Interviewer: The target is a thioesterase from Actinomycetota: MSETLWDVERLTEATRQSVPMAAQTRVEVVEAERGRVVLRMPLEGNGNHIGTMYAGALFALCEFPGGTLFSTTFDASRYYPIVKGVDISFRKFAGTDITVEASMSEEEAARIAAAADEHGKADYDLVMELKDTGGNVVAISTNRYQMRSHGI

The starting design is a 91-residue minibinder: SSKYEKAADKLSGKFVEYLKSRGIDNLDIAFYFSGFQFDPDDDESVKNFIKSMKKLFKKVMEKLKDEDNPLYKELSSKSDDEVIEDLIKER

In silico complex, binder last:
């Protein structure tokens, strides 16, 4: 592991700079450690015509954590992730800033890395709950990824 | 289909070597790759991804050559280019 400190301000900048849309959302990384990240998207600037968070913004919020979690958990000089698919279900109106947590256990991270080392690839899923400021689940996503080893 | 996947992996490896030659650290490298989307089980998905990345890689190689960077020789493996060219031509 080359990194030894998780700086949420640096991770926020990196997330926002990854694509122009991410900067426009003003998404923020609010907690970060190996195997766990929490992101927040403000309602202001991401609302729909009725003043709740736009469904496309909720999709973006559920998609951003995959890269952020990868960056805190795996060695980018050895591996890279791909997104195979994302399913999102909308449960409640999103009337506040929205947070999402993405996590995996050390056991799961080790399994993924070992499989990528042995087979060149490893599939994994992230199941995430998007929550309002009251802790209510407004959306649930299942993100399907594959981590691959870089070729020589 | 695994042949196309390995070509994508070789291209990603070349990008990593380039990014490291520019002094980009592992955190920023991770975010460079965070937007990759393709279906590794679908030959057309992987072929289209490779075509797009090859276009971007050409600009990387031009920059390395213009700089007289020794990495240019190391990354210009002809076997990788031949595999990618065959995939693009569909012959």
């Amino acid at each position: 592991m080359s990194e030894t400190l998780w700086d949420v301000e640096r991770l926020t900048e990196a997330t926002r700079q990854s694509v122009p849309m991410a900067a426009q959302t003003r998404v923020e990384v609010v907690e970060a450690e190996r195997g766990r990240v929490v992101l927040r998207m403000p309602l202001e600037g991401n609302g729909n015509h009725i003043g709740t968070m736009y469904a496309g913004a909720l999709f973006a919020l559920c998609e951003f954590p995959g890269g952020t979690l990868f960056s805190t958990t795996f060695d980018a000089s050895r591996y890279y992730p791909i997104v195979k698919g994302v399913d999102i279900s909308f449960r409640k109106f999103a009337g506040t800033d929205i947070t999402v947590e993405a996590s995996m256990s050390e056991e799961e991270a080790a399994r993924i890395a070992a499989a990528a080392d042995e087979h060149g690839k490893a599939d994994y899923d992230l199941v995430m709950e998007l929550k309002d400021t009251g802790g209510n689940v407004v959306a649930i996503s299942t993100n399907r990824y594959q981590m691959r080893s870089h070729g020589i | 289909s695994s042949k196309y996947e390995k070509a994508a992996d070789k291209l990603s490896g070349k990008f990593v070597e380039y990014l490291k030659s520019r002094g980009i650290d592992n955190l920023d490298i991770a975010f460079y790759f965070s937007g990759f989307q393709f279906d590794p089980d679908d030959d057309e998905s992987v072929k289209n991804f490779i075509k797009s990345m090859k276009k971007l890689f050409k600009k990387v190689m031009e920059k390395l050559k213009d700089e007289d960077n020794p990495l240019y020789k190391e990354l210009s493996s002809k076997s990788d280019d031949e595999v990618i060219e065959d995939l693009i031509k569909e012959r």

Where do they meet?

Designer: Every structure and outcome here is computed, and none is measured in an experiment. The binder's first helix lies by the target's Tyr80, Arg148 and His150. Its second meets the target helices carrying Leu11 and Ser71, and the following loop runs along the target strand around Val83. Each variant is built on the reference, the best design so far, and compared with it.

Interviewer: Which way does affinity move with lysine 10 to asparagine, phenylalanine 31 to glutamine and phenylalanine 38 to tyrosine?

Designer: Downward, in the prediction. Phe31, in the binder's second helix, rests against the target's Leu11, Ala14, Thr15, Gly67, Thr68 and Ser71. Polar glutamine keeps only Ala14. The other mutations hardly alter their contacts, so lost ring packing is the likeliest cause.

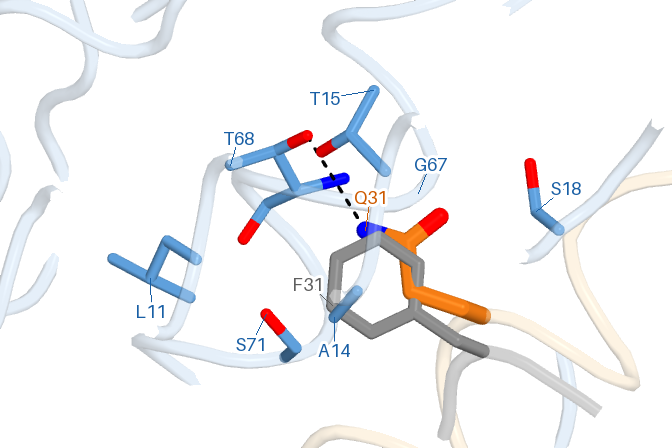
Phenylalanine 31 to glutamine near the target's Leu11, Ala14 and Ser71, with the old side chain gray, the new orange and target residues blue. Each close-up shows one of several predicted models, with close polar atoms joined by dashes; the description keeps to bonds found in a majority of the models.

Interviewer: What's the effect of aspartate 9 to serine, aspartate 28 to glutamate and phenylalanine 33 to leucine?

Designer: About neutral, as modelled, so the reference stays. Ser9 loses aspartate's bonds to the target's Tyr80 and Arg148 but keeps a backbone hydrogen bond to Gly151. Leu33 holds the target's Tyr80 and releases His150. New contacts, including a backbone bond from binder Phe38 to target Val83, may compensate.

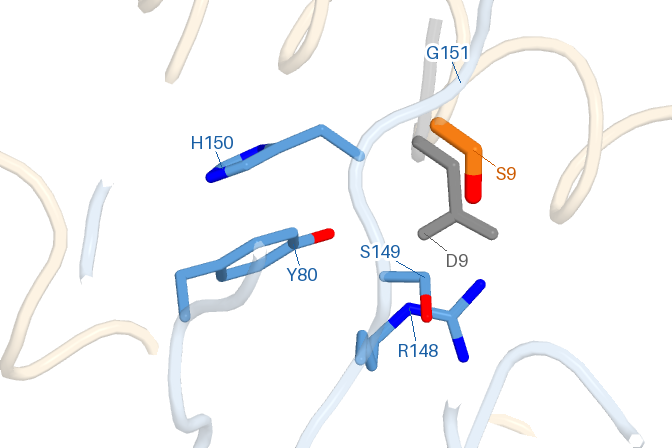
Aspartate 9 to serine beside the target's Tyr80, Arg148 and Gly151.

Interviewer: Are aspartate 9 to glutamine, isoleucine 29 to valine and proline 40 to glutamine expected to increase affinity?

Designer: No, a large decrease is expected. Gln9 trades aspartate's bonds for contacts with the target's Ser149 to Gly151. Val29 still meets target Ala76, but Gln40 gives up proline's packing against target Ile82, Lys84 and Gln146. Since Ser9 also lacks the salt bridge, that loss alone seems an insufficient explanation.

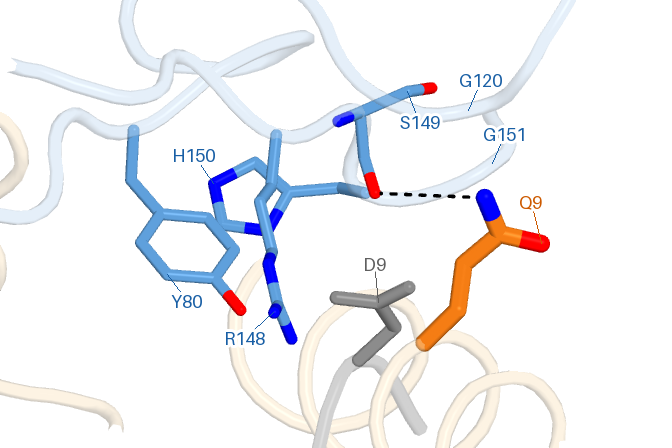
Aspartate 9 to glutamine near the target's Arg148, Ser149 and His150.

Interviewer: Does the variant with glutamate 5 to asparagine, serine 12 to proline and phenylalanine 33 to aspartate gain or lose affinity?

Designer: It loses heavily in the prediction, with no reliable placement on the target. The mutations remove the charge pairing with target Lys121 and Arg148, put proline inside a helix, and replace a ring lying against target Tyr80 and His150 with an acid. Any could contribute.

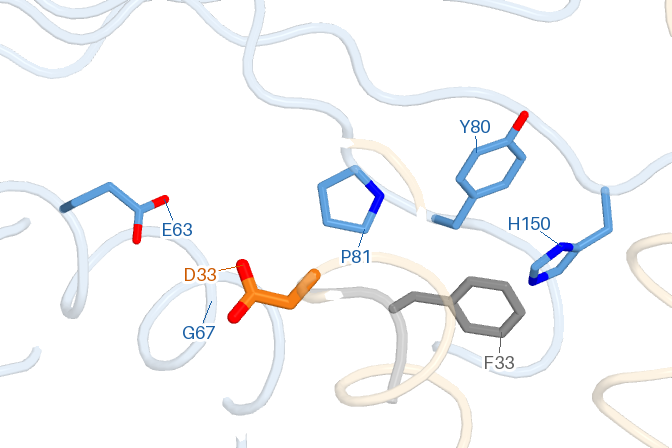
Phenylalanine 33 to aspartate, overlaid on the reference pose near the target's Tyr80 and His150.

Interviewer: Where does affinity go with valine 16 to leucine, phenylalanine 31 to serine and phenylalanine 36 to tyrosine?

Designer: Far downward, as computed, and the binding arrangement is uncertain. Serine is probably too small to fill Phe31's place between the target helices. However, the residues meeting target His150 and Tyr80 change too.

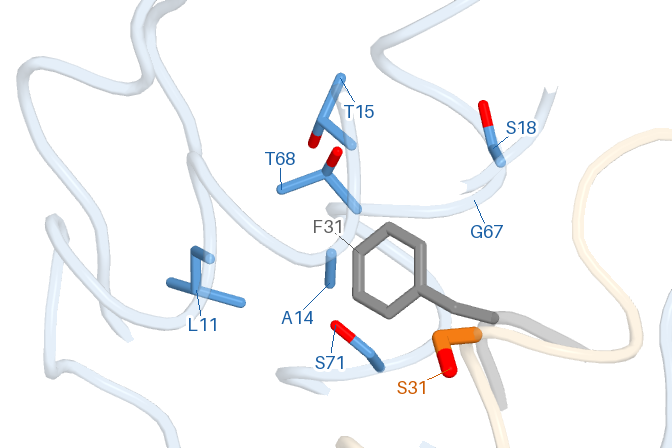
Phenylalanine 31 to serine near the target's Leu11, Thr15 and Thr68.

Interviewer: What's the effect of valine 16 to glycine, phenylalanine 36 to leucine and proline 40 to tyrosine?

Designer: Strongly negative in the prediction, without a trustworthy pose. Glycine removes the side chain touching target His150 and may loosen the first helix. The binder's loop also loses a ring beside target Tyr80 and its rigid proline beside Ile82. These effects can't be separated.

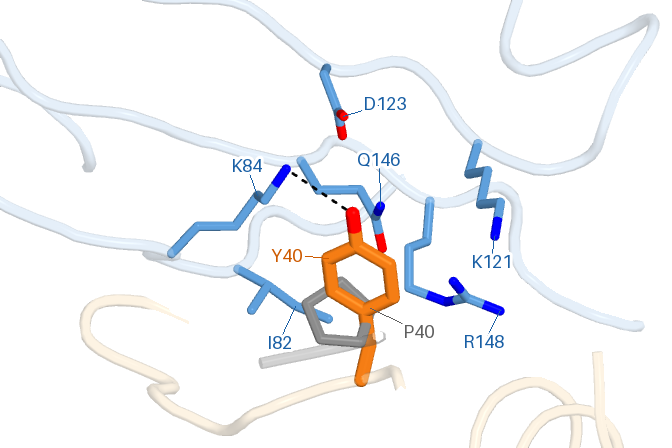
Proline 40 to tyrosine near the target's Ile82, Lys84 and Gln146.

Interviewer: Should lysine 10 to methionine and phenylalanine 31 to isoleucine raise affinity?

Designer: No, a decrease is expected. Binder position 10 only grazes the target either way. Ile31 reaches just the target's Ala14 and Ser18, suggesting that hydrophobicity alone cannot replace the broad ring. Binder Asn26 also loses its hydrogen bond to target Asp75.

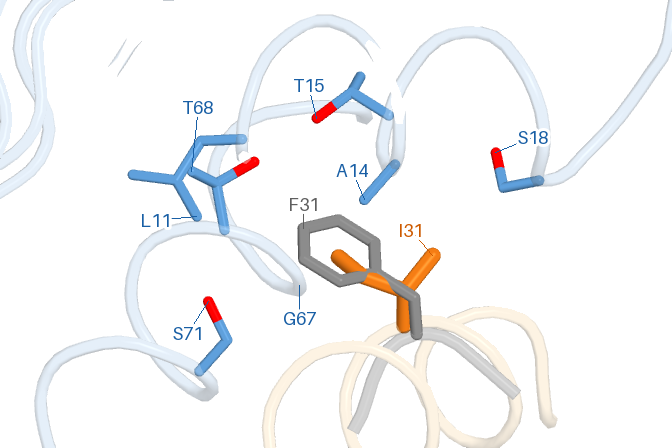
Phenylalanine 31 to isoleucine beside the target's Ala14 and Ser18.

Interviewer: Is it a gain or a loss for glutamate 5 to lysine with serine 34 to threonine?

Designer: A predicted loss. Lys5, in the first helix, still touches target Arg148 but forfeits the salt bridges to it and Lys121. That charge reversal probably outweighs the packing Thr34 adds against target Gly67.

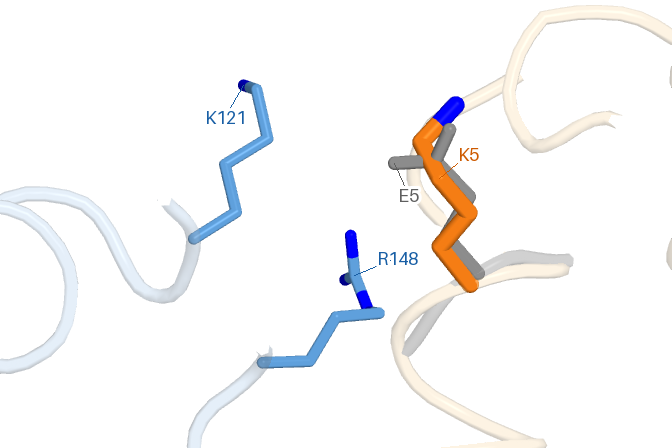
Glutamate 5 to lysine beside the target's Lys121 and Arg148.

Interviewer: Which direction does affinity take with serine 12 to threonine and glutamine 37 to serine?

Designer: Upward, as modelled, and this becomes the reference. Thr12 keeps serine's packing on target Tyr80 and hydrogen bond to His150 while adding a methyl group. In the loop, Ser37 settles against target Val83, which glutamine only brushed. Either could supply the gain.

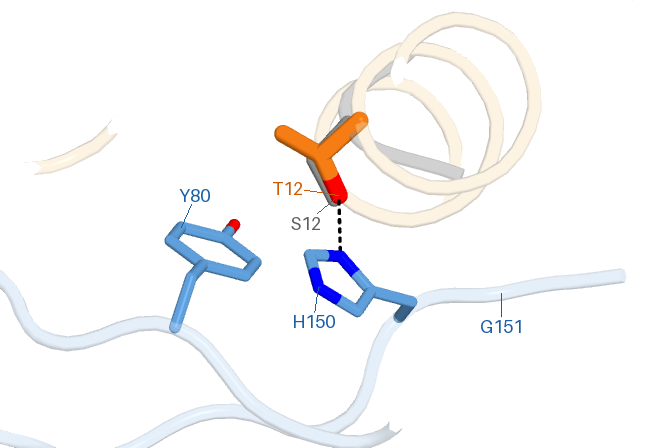
Serine 12 to threonine beside the target's Tyr80 and His150.

Interviewer: What's the effect of isoleucine 29 to valine, alanine 30 to methionine and phenylalanine 38 to methionine?

Designer: Negative, by prediction. Met38 preserves its contacts and Val29 adds target Phe70. Met30 leaves Phe70 and extends to the target's Ala14, Gly67 and Thr68. Meanwhile, binder Asn26, Asp28 and Phe31 lose target Asp75, Arg10 and Leu11, respectively. The longer side chain may displace the second helix.

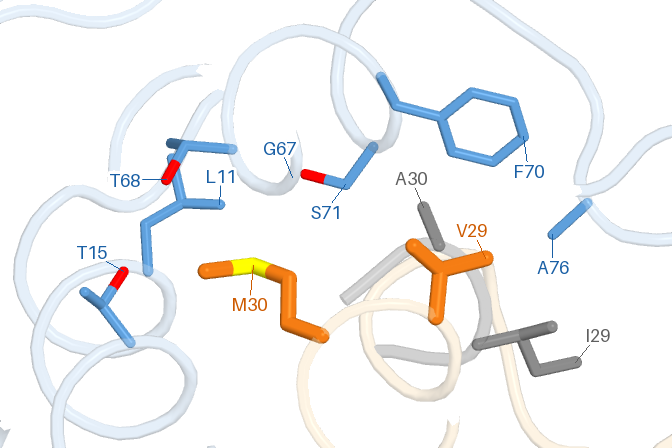
Alanine 30 to methionine and isoleucine 29 to valine near the target's Phe70, Ser71 and Ala76, with the old binder overlaid on the new pose.

Interviewer: Would alanine 30 to leucine and phenylalanine 36 to methionine increase affinity?

Designer: No, a large drop is expected. Met36 keeps its backbone bond to target Val83. Leu30, like methionine there, leaves target Phe70, and the binder again loses its contacts from Asn26 to Asp75 and Phe31 to Leu11. The repetition suggests that bulk at position 30 crowds the interface.

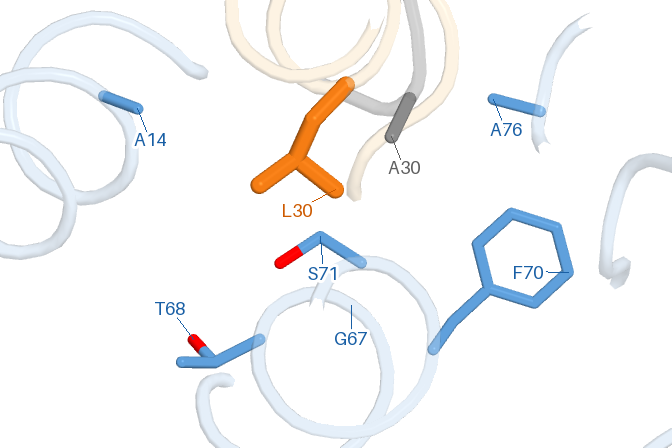
Alanine 30 to leucine near the target's Ala14, Gly67 and Ser71.

Interviewer: Does affinity rise or fall with threonine 12 to serine, asparagine 26 to serine and alanine 30 to serine?

Designer: It falls in the prediction. Ser12 and Ser30 retain their partners, but Ser26 seems too short to hydrogen-bond to target Asp75. Undoing Thr12, or making position 30 polar beside target Phe70, may also cost something.

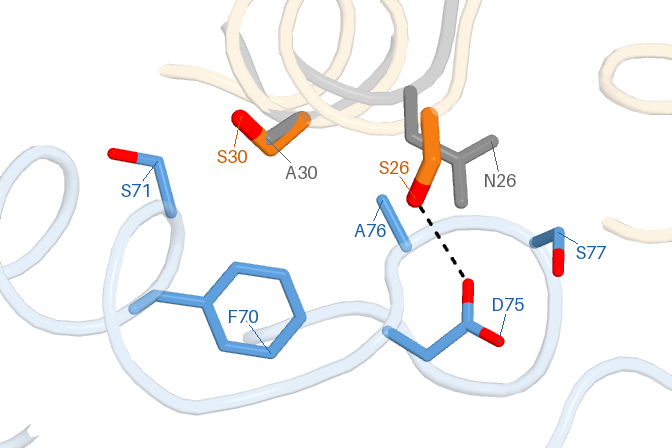
Alanine 30 to serine and asparagine 26 to serine near the target's Phe70, Ser71 and Asp75.

Interviewer: Which way does it move with serine 37 to aspartate and proline 40 to lysine?

Designer: Sharply downward, as computed. Asp37 still touches target Val83. Lys40 keeps only target Gln146 from proline's contacts and brings a positive charge near the target's Lys84 and Lys121. Repulsion probably compounds the lost packing.

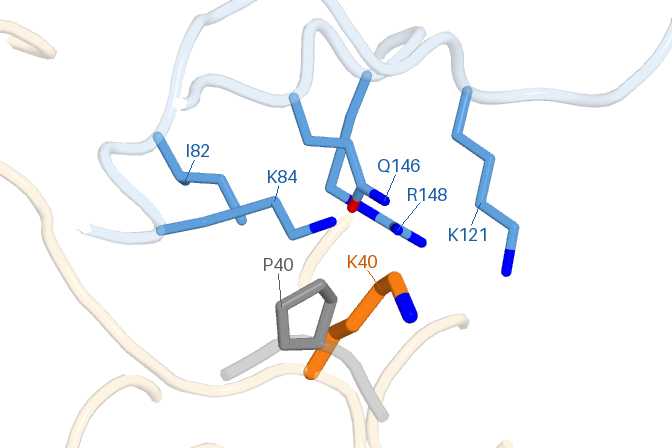
Proline 40 to lysine near the target's Lys84, Lys121 and Gln146.

Interviewer: What's the effect of threonine 12 to phenylalanine and phenylalanine 49 to leucine?

Designer: Negative, as modelled. Phe12 lies against the target's Tyr80 and His150 but cannot make threonine's hydrogen bond, and binder Glu5 loses target Lys121. In the third helix, Leu49 gives up a faint contact with target Tyr80. A small hydroxyl side chain seems better suited to position 12.

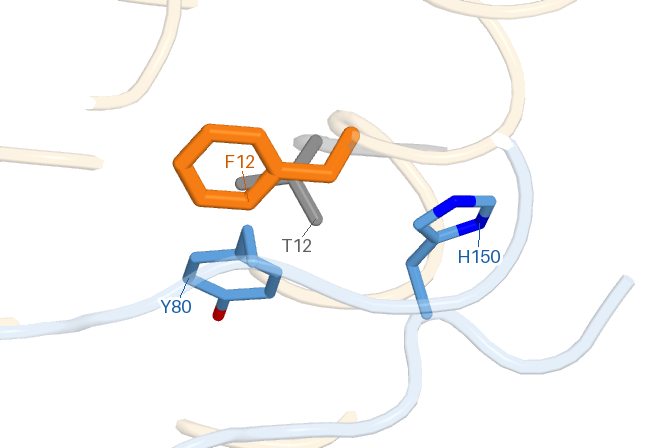
Threonine 12 to phenylalanine beside the target's Tyr80 and His150.

Interviewer: Is an increase expected from valine 16 to histidine, asparagine 26 to histidine and leucine 27 to tryptophan?

Designer: No, the prediction is a decrease. His16 shifts from target His150 to Ser77, His26 loses target Asp75, and Trp27 exchanges target Leu11 for Trp6. The larger side chains apparently fail to make up for the contacts they abandon.

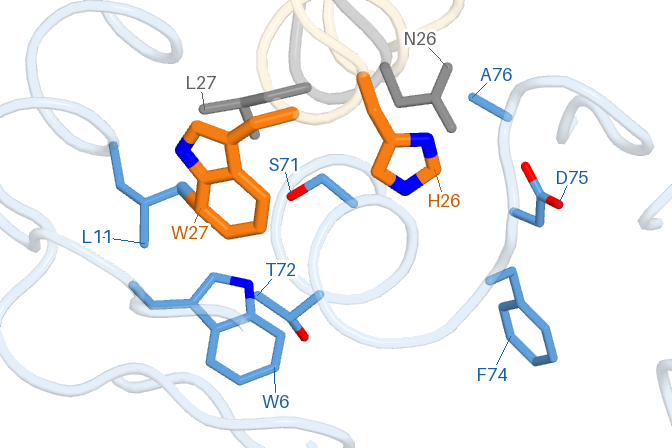
Leucine 27 to tryptophan and asparagine 26 to histidine near the target's Trp6, Leu11 and Asp75.

Interviewer: Do leucine 27 to alanine and serine 37 to glutamine gain or lose affinity?

Designer: Neither. Predicted affinity is about unchanged, and the reference stays. Ala27 loses most of leucine's contact with the target's Arg10 and Leu11, while Gln37 still meets Val83. Binder Phe33 picks up target Phe70, Ala76 and Pro81, which may offset the loss.

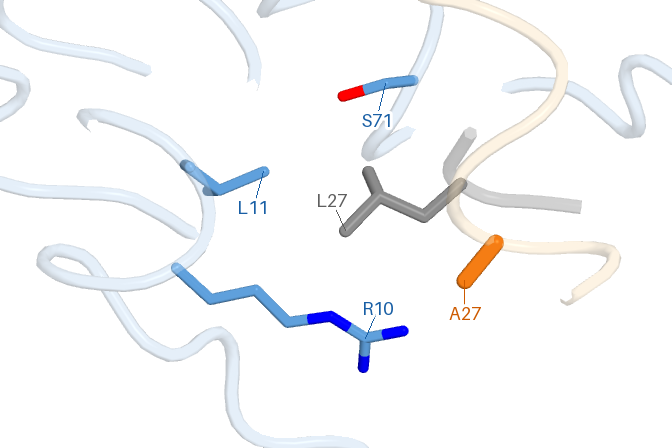
Leucine 27 to alanine near the target's Arg10, Leu11 and Ser71.

Interviewer: Where does affinity go with aspartate 25 to phenylalanine, phenylalanine 31 to aspartate and proline 40 to valine?

Designer: Far downward in the prediction, with no dependable pose. Phe25 cannot form aspartate's salt bridge to target Arg10, Asp31 puts a charge where a ring packed, and the loop loses its proline. All are plausible causes.

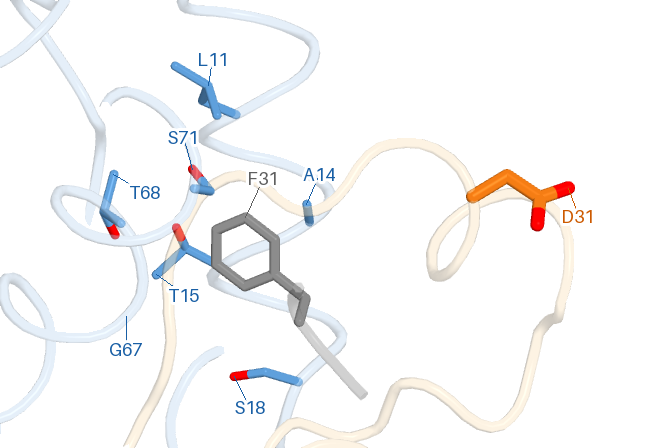
Phenylalanine 31 to aspartate, overlaid on the reference pose near the target's Leu11, Ala14 and Thr68.

Interviewer: What's the effect of glutamate 17 to glutamine, serine 34 to tyrosine and phenylalanine 36 to leucine?

Designer: Positive, as predicted, making this the reference. In the loop, Ser34 only skimmed the target's Ser18 and Gly67. Tyrosine packs against its Thr15, Val19, Phe64 and Gly67, and hydrogen-bonds to Thr68 and the Phe64 backbone. That probably drives the gain, though it isn't tested alone, and binder Phe31 gives up target Gly67 and Thr68. Leu36 adds packing on target Tyr80, so leucine can fit there despite its earlier variant's result. Gln17 makes no lasting contact.

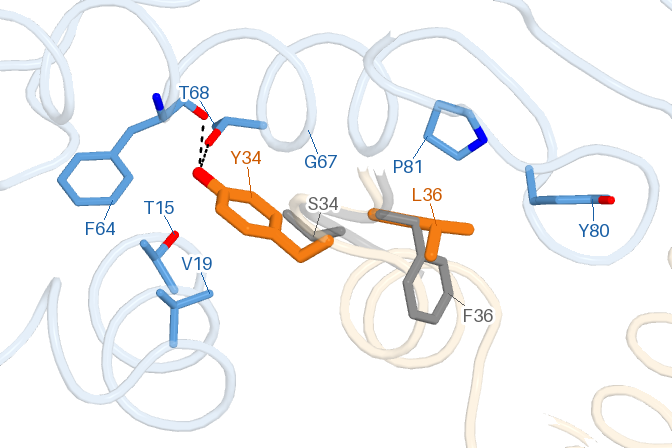
Serine 34 to tyrosine and phenylalanine 36 to leucine near the target's Phe64, Thr68 and Tyr80.

Interviewer: Which design is best overall?

Designer: That last one, predicted to bind far better than the start, with a confidently modelled interface. It carries forward Thr12, Gln17, Tyr34, Leu36 and Ser37: SSKYEKAADKLTGKFVQYLKSRGIDNLDIAFYFYGLSFDPDDDESVKNFIKSMKKLFKKVMEKLKDEDNPLYKELSSKSDDEVIEDLIKER

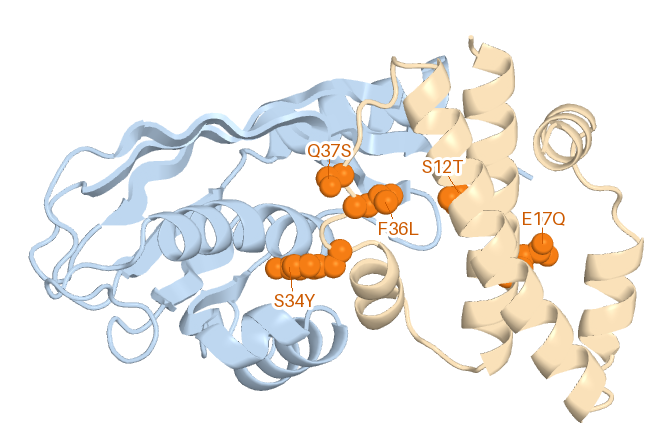
The final complex, target pale blue and binder pale orange, with side chains that differ from the start as orange spheres.

Interviewer: What does this target want from a binder?

Designer: The predictions favor aromatic rings against the target helices around Thr15 and Thr68, supplied by binder Phe31 and Tyr34, with a small alanine nearby at 30. They favor an acid at binder position 5 facing target Lys121 and Arg148, a small hydroxyl side chain at 12 for target His150, and asparagine at 26 for target Asp75. Along the target strand around Val83, they favor a loop with backbone hydrogen bonds, hydrophobic residues at 36 and 38, and proline at 40. Binder positions 9, 27 and 33 tolerate some smaller replacements.

With the caution that these mutations all come in combinations, the predictions argue against bulk at binder positions 12 and 30, losing the ring at 31, and positive charge at 5 or 40.